Tuning a minibinder against a bacterial Rrf2 family regulator

The starting design is a 71-residue minibinder that lays two helices against its target, a bacterial transcriptional regulator of the Rrf2 family. All structures and binding effects described here are computed, and none has been tested in the lab.

Target sequence: MKVRRESKYGLLGLIFLAQQAPGRVVGLKEIAARQGLPEHFLAKIFPKFVRYRLVRAYRGATRGYALARAPEHIKLREILEAIEGPEVTNQCFFWGSECDVTNPCPVHCRWREIRPWITDILERTTLQELILKQLMVNEVTGKERGPADSPAAPARIGEQASGSP

Starting binder: NEEEENAELLSPEQKMRVAMRYMDEIERNIRLKRRAKKKGLSMAEITARIRRLKYGYIRFVIRAAGKDHHQ

Structure prediction before any mutation:
């Protein structure tokens, strides 16, 4: 599965909002500064989040955005669909396009078996769980994380002897 | 590791290699879980590792979002 930079930046922006006091209205300039994100990307992304009812826009003296729903009620699928479109879970593993037998990547067959796992994770994972399980904590705050729930890296295998002809 | 910390900078081939390592490790740990079950051993640590590997894959996909490098 592959996602656009807009999805990464949008997700980081929503994580920041979820860590604020409930109902706090935050301007895009503050979100961009605090997260180290390009404000022009956020300006393109946040109207899509309004359309998908993930945030509310506010005008006047307290202009900015606040979460429209509690973080435990916002699924990761909704966040990605707001930016990638409704077919985000049907993408090719490597590219996100052209998943057919005439141009298979090395993982095409394995990906078709794994896709239900990805759909399940996207449907079960909420914005609240992203914060609690520290899936993106190093991207947002750099706070400590629970060792039992921290994401794992794969085992290192790059040190195997590589015979070179 | 450094490849996962710098995921956005990886080439398409490097991103695929990292993703395949996640798939390989998940599959390996599923086989280990089946062996532990047959031997009557605890599966709790293996199950937790599989869960963490799946979340690690999603984290990598999001971190790798960025420029495509076809060099």
């Amino acid at each position: 599965m592959k996602v656009r930079r807009e999805s990464k930046y949008g997700l980081l922006g929503l994580i920041f909002l979820a860590q604020q006091a409930p109902g706090r209205v935050v301007g895009l300039k503050e979100i961009a500064a605090r997260q180290g994100l390009p404000e022009h990307f956020l300006a393109k992304i946040f109207p899509k989040f309004v359309r998908y009812r993930l945030v509310r826009a506010y005008r006047g003296a307290t202009r900015g955005y606040a979460l429209a729903r509690a973080p435990e009620h916002i699924k990761l699928r909704e966040i990605l669909e707001a930016i990638e479109g409704p077919e985000v879970t049907n993408q090719c593993f490597f590219w996100g396009s052209e998943c057919d037998v005439t141009n298979p990547c090395p993982v095409h067959c394995r990906w078709r078996e794994i896709r239900p796992w990805i759909t399940d994770i996207l449907e079960r994972t909420t914005l609240q769980e992203l914060i609690l399980k520290q899936l993106m904590v190093n991207e947002v705050t750099g706070k400590e994380r629970g060792p039992a729930d921290s994401p794992a890296a794969p085992a290192r295998i790059g040190e195997q002897a590589s015979g070179s002809p | 590791n450094e490849e996962e910390e710098n995921a956005e900078l990886l080439s398409p081939e490097q991103k695929m290699r990292v993703a395949m390592r996640y798939m390989d490790e998940i599959e390996r740990n599923i086989r280990l879980k089946r062996r532990a079950k047959k031997k009557g051993l605890s599966m709790a640590e293996i199950t937790a590792r599989i869960r963490r590997l799946k979340y690690g894959y999603i984290r990598f996909v999001i971190r790798a979002a960025g420029k495509d490098h076809h060099q």

The binder's first helix rests on the target's F93, F94, V107 and I114, with its D24 and E27 forming salt bridges to the target's R110. The second helix crosses the target's W117, I118 and I121 and reaches its N-terminal residues. Both helices also touch the target's proline-rich tail, around P151 and P154. Each variant is built on and compared with the template, meaning the best design so far.

1. R63→L replaces an arginine at the end of the binder's second helix, whose backbone hydrogen bonds to the target's K8. In the model, this variant behaves as a severely compromised binder, and no reliable bound pose emerges. Leucine has the same backbone groups, so that bond does not explain the loss.

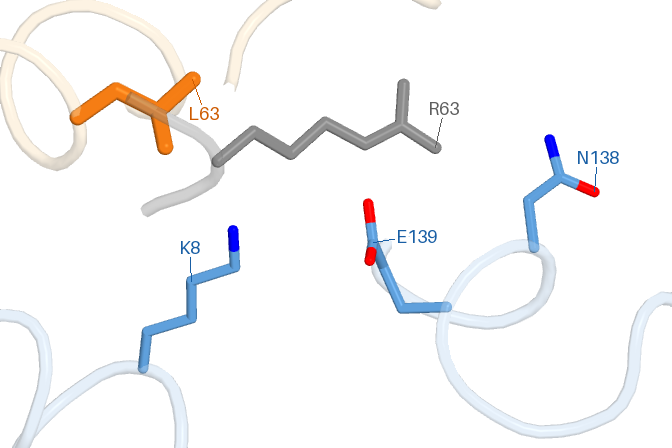
R63→L laid onto the template's pose near the target's K8, N138 and E139, with the old side chain gray, the new one orange and target residues blue. In every panel, a dashed line is a polar contact in that particular model; the text counts only contacts that most of the models share.

2. A19→K/Y57→S changes two residues that sit against the target's F93. The binder's Y57 also packs on the target's W111 and I118 and hydrogen bonds to the backbone of its M1. The predicted binding call is a large loss, with no convincing placement. Putting a charge beside a hydrophobic patch and removing a ring from it could each be responsible.

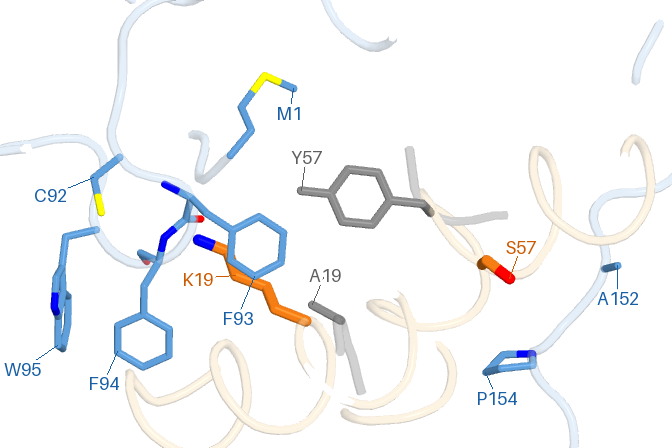
A19→K/Y57→S laid onto the template's pose near the target's M1, F93 and F94.

3. R63→A trims the residue whose backbone meets the target's K8 down to a methyl side chain. It seems from the modeling that this variant binds far less strongly than the template, again without a settled pose. Two nonpolar replacements of different size fare alike, which hints that polarity matters here more than bulk.

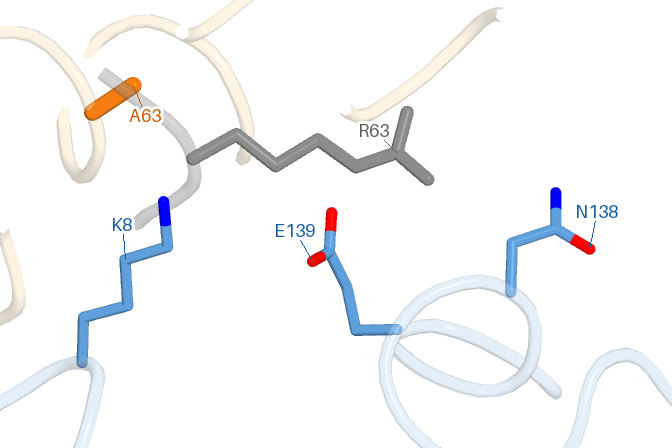
R63→A laid onto the template's pose beside the target's K8, N138 and E139.

4. Y22→I/Y55→I exchanges a tyrosine on each helix. The binder's Y22 rests on the target's A153 and P154, and its Y55 on the target's L135. Swapping in these isoleucines is predicted to leave a weaker binder, and its position is uncertain. Isoleucine keeps the hydrophobic character but lacks a ring's reach and flat face, which may matter at either site.

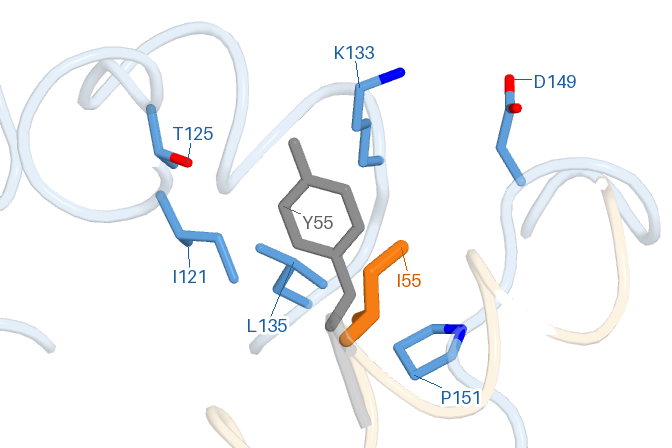
Y55→I laid onto the template's pose near the target's I121, K133 and L135.

5. R52→H/G56→D alters the stretch facing the target's tail. The binder's R52 packs on the target's S150 and A152, sharing a backbone hydrogen bond with the latter, while its G56 only grazes the target's P151 and A152. There is reason to expect weaker binding, and the model finds no dependable pose. Both swaps make this face less positive near the target's D149, one possible cause.

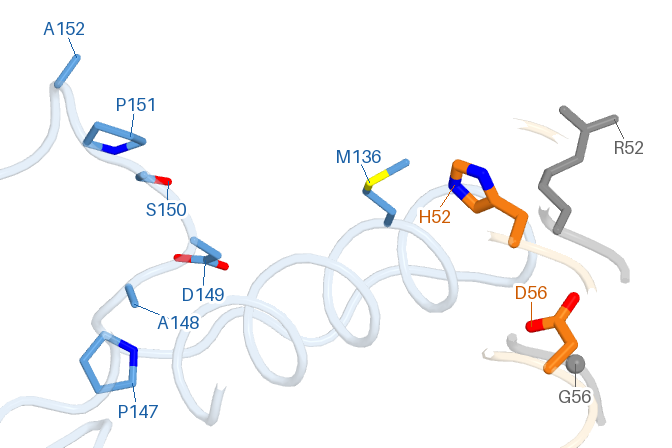
R52→H/G56→D with the target's D149, S150, P151 and A152.

6. I58→Y/R63→K enlarges a residue packed on the target's I118 and I121 and keeps a positive charge at the position bonded to its K8. The variant behaves computationally as a badly compromised binder, with no trustworthy pose. Tyrosine may crowd the hydrophobic surface, but its effect cannot be separated from that of the lysine.

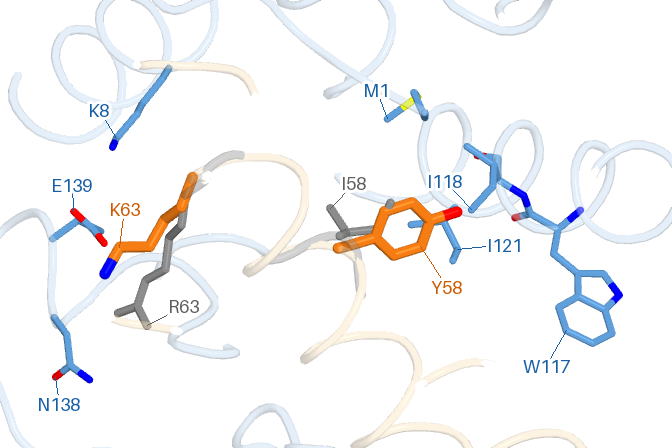
I58→Y/R63→K laid onto the template's pose near the target's K8, I118 and I121.

7. K54→R/V61→T makes two conservative swaps in the second helix, where the binder's K54 lies on the target's W117 and its V61 on the target's M1 and V3. The computed call is a large loss, and the binder cannot be placed with confidence. Arginine's bulkier tip or threonine's hydroxyl at a nonpolar contact might be the cause.

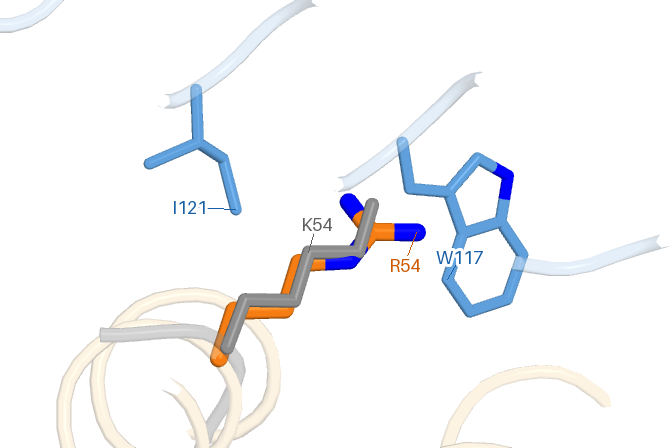
K54→R laid onto the template's pose beside the target's W117 and I121.

8. Y22→R/R51→Y changes a ring resting on the target's A153 and P154 and an arginine paired with its D149. This variant appears, by prediction, to bind much less strongly than the template, and no clear pose forms. Tyrosine cannot make the salt bridge, and arginine may stack less well on proline, though neither swap is isolated.

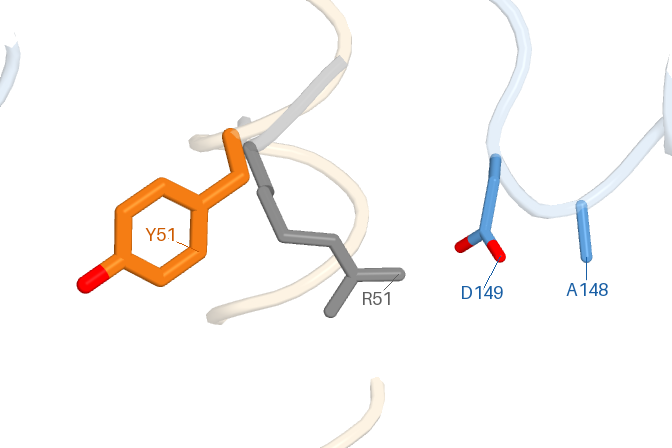
R51→Y laid onto the template's pose near the target's A148 and D149.

9. A19→G removes the first-helix methyl group that packs on the target's F93. Swapping in glycine is expected to give a stronger binder, and this variant becomes the template. The glycine hardly touches that ring, and the binder's M20 loses its contact with the target's V107. The contacts do not explain the gain, though extra room may let the helix settle more comfortably.

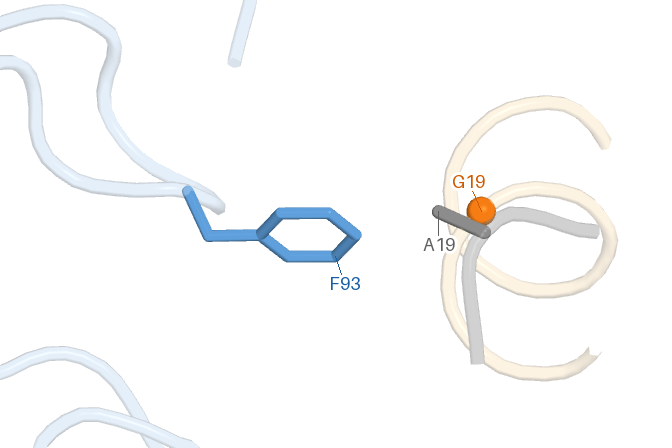
A19→G beside the target's F93.

10. Y57→F removes a hydroxyl from the ring that, in this template, packs on the target's M1, F93 and I118 and hydrogen bonds to the M1 backbone. The modeling gives reason to expect weaker binding, so the A19→G template stays. The pose shifts, the hydrogen bond disappears, and the ring now meets the target's F94, W111, W117 and I118. The binder's M23 also leaves the target's F93. With these neighboring residues, the new packing apparently does not repay what is lost.

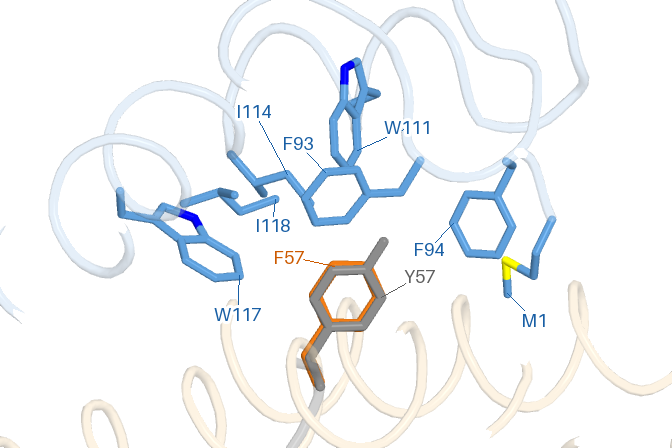
Y57→F among the target's M1, F93, F94, W111, W117 and I118.

11. G56→Y/V61→Y adds two large rings to the second helix. The binder's G56 skims the target's P151 and A152, and its V61 packs on the target's M1, K2 and V3. The variant is modeled as a severely compromised binder with no reliable pose. One or both sites may simply lack room for tyrosine.

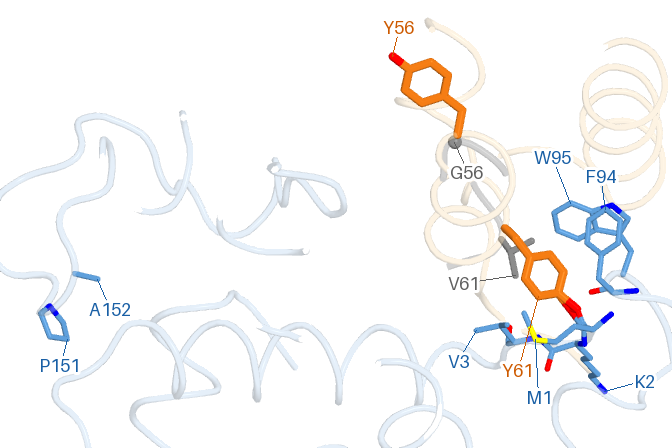
G56→Y/V61→Y near the target's M1, K2, V3, P151 and A152.

12. V61→Q puts a longer, polar side chain where valine meets the target's M1, K2 and V3. The predicted call is a loss. Of those residues, glutamine touches only M1, although the binder's A65 picks up the target's R4. A compact nonpolar residue probably fits best here, consistent with the earlier variants carrying threonine or tyrosine.

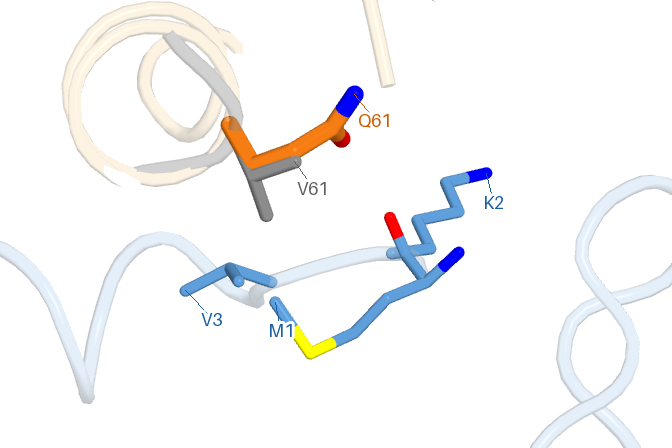
V61→Q beside the target's M1, K2 and V3.

13. K54→A/Y57→F shortens the lysine lying across the target's W117 and I121 and removes the hydroxyl from the ring bonded to its M1 backbone. It seems from the prediction that this variant binds far more strongly than the template, and it takes over that role, keeping A19→G. The pose shifts, with the binder's A54 against the target's W117 and its F57 against the target's F93, W111 and I118. The binder's M20 and I26 gain contacts with the target's V107 and I114, respectively, while some tail contacts go. Since Y57→F alone is unfavorable, the alanine makes the difference in this pairing, perhaps by letting the helix seat the ring better. K54→A alone remains untested.

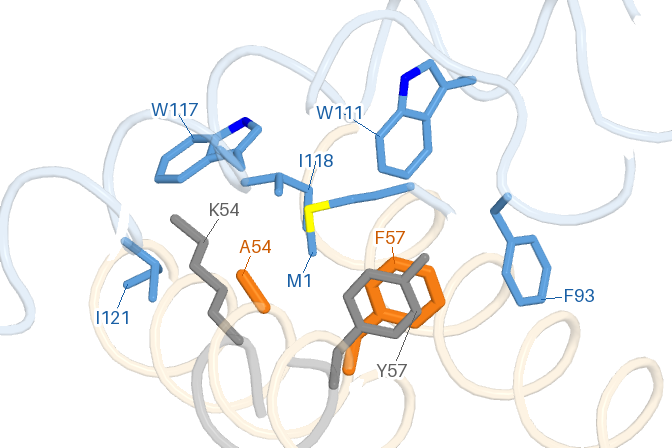
K54→A/Y57→F with the target's F93, W111, W117, I118 and I121.

14. I26→F/E27→Q changes two first-helix residues that pack on the target's I114. The binder's E27 also forms a salt bridge with the target's R110 but sits near its like-charged E113. Swapping in this pair is predicted to leave an about equally good binder, so the template stays. The phenylalanine keeps the I114 contact, and the glutamine hydrogen bonds to R110. Losing an attraction and a repulsion together may roughly cancel.

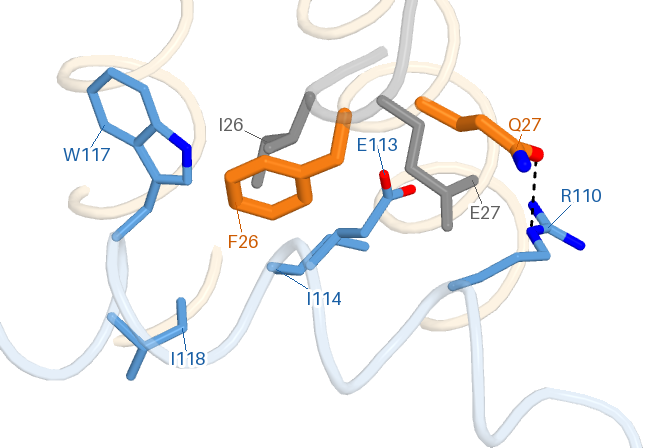
I26→F/E27→Q beside the target's R110, E113 and I114.

15. R59→A/R63→N replaces two arginines that now meet the target's E139, the first through a salt bridge. The second still bonds through its backbone to the target's K8. There is reason to expect binding that is neither stronger nor weaker, and the swaps are not kept. The alanine has no steady target contact, while the asparagine preserves the backbone bond. The salt bridge looks dispensable. Position 63 may tolerate this change because asparagine is polar, or because the new template is more forgiving.

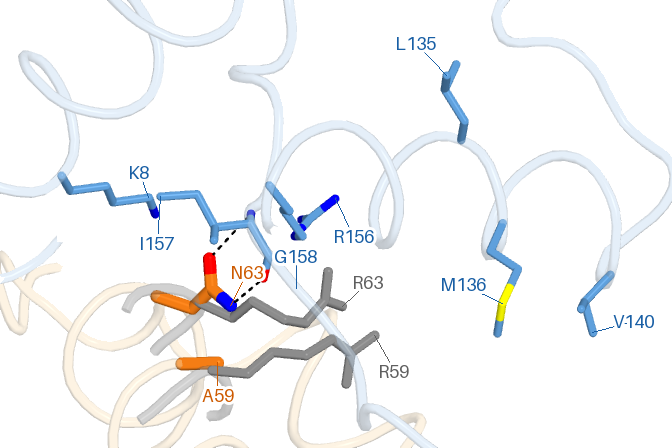
R59→A/R63→N near the target's K8, L135, M136 and V140.

16. I62→F/G66→A enlarges a residue packed on the target's K8 and L11, along with a loop glycine that brushes its R5. In the model, the variant behaves as a binder roughly equivalent to the template, which stays. The pose shifts and the ring additionally reaches the target's V3, S7, L76 and L80, while the alanine still only brushes R5. Lost contacts elsewhere, such as the binder's M20 on the target's F94, may offset the fuller pocket.

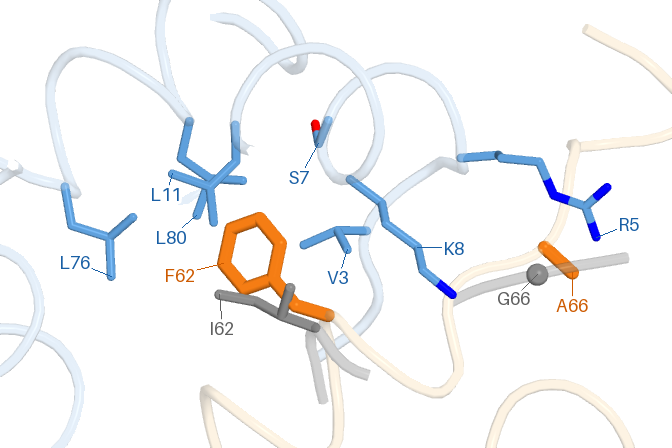
I62→F/G66→A among the target's V3, R5, K8, L11, L76 and L80.

17. I58→V/R59→E shrinks a residue packed on the target's M1, I118, I121 and L122 and reverses the charge paired with its E139. The computed call is essentially no change, and the template stays. In a shifted pose, the valine keeps I118 and L122, and the glutamate rests on the target's L135. The binder's I62 gains the target's M136, so repacking may absorb the losses.

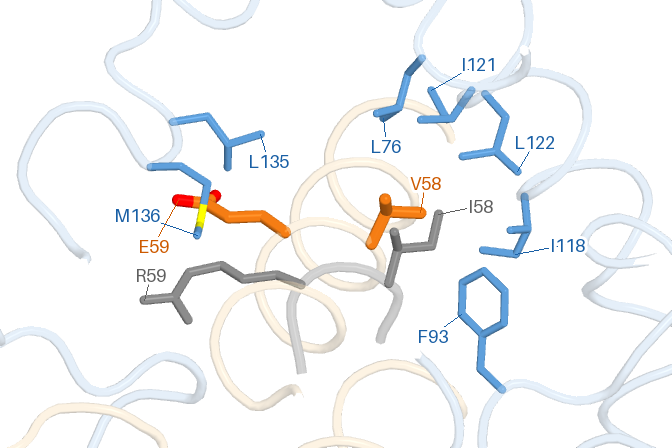
I58→V/R59→E near the target's I118, I121, L122 and L135.

The best design overall is variant 13, carrying A19→G/K54→A/Y57→F. It has a confidently modeled interface and is predicted to bind far better than the start.

Final binder: NEEEENAELLSPEQKMRVGMRYMDEIERNIRLKRRAKKKGLSMAEITARIRRLAYGFIRFVIRAAGKDHHQ

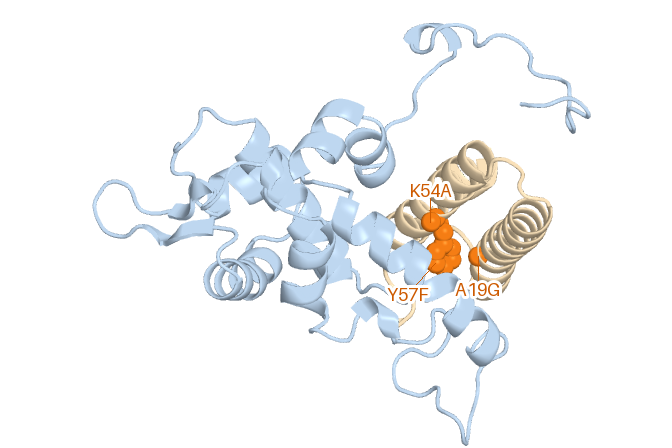
The final complex, with the target pale blue, the binder pale orange and the side chains that differ from the start as orange spheres.

The predictions favor close nonpolar packing on the target's F93, F94, W111, I114, W117 and I118. On the binder, that means glycine at 19, alanine at 54 together with phenylalanine at 57, and a compact hydrophobic residue at 58. The binder's M20, M23 and I26 extend this surface, while its V61 and I62 cover the target's V3, K8 and L11. Position 62 also appears to have room for a ring.

Around that core, the best model pairs the binder's D24 and E27 with the target's R110, its R34 with the target's E113, and its R51 with the target's D120. Charge at binder positions 27 and 59 looks negotiable, and the target's tail is no longer a notable contact. Position 63 is safest left polar, with its backbone bonded to the target's K8.

The predictions argue against leucine or alanine at 63, glutamine at 61, and phenylalanine at 57 while 54 is still lysine. Bulky or charged residues at 19 and 56, and tyrosine at 58 or 61, also warrant caution, though that evidence comes only from paired swaps.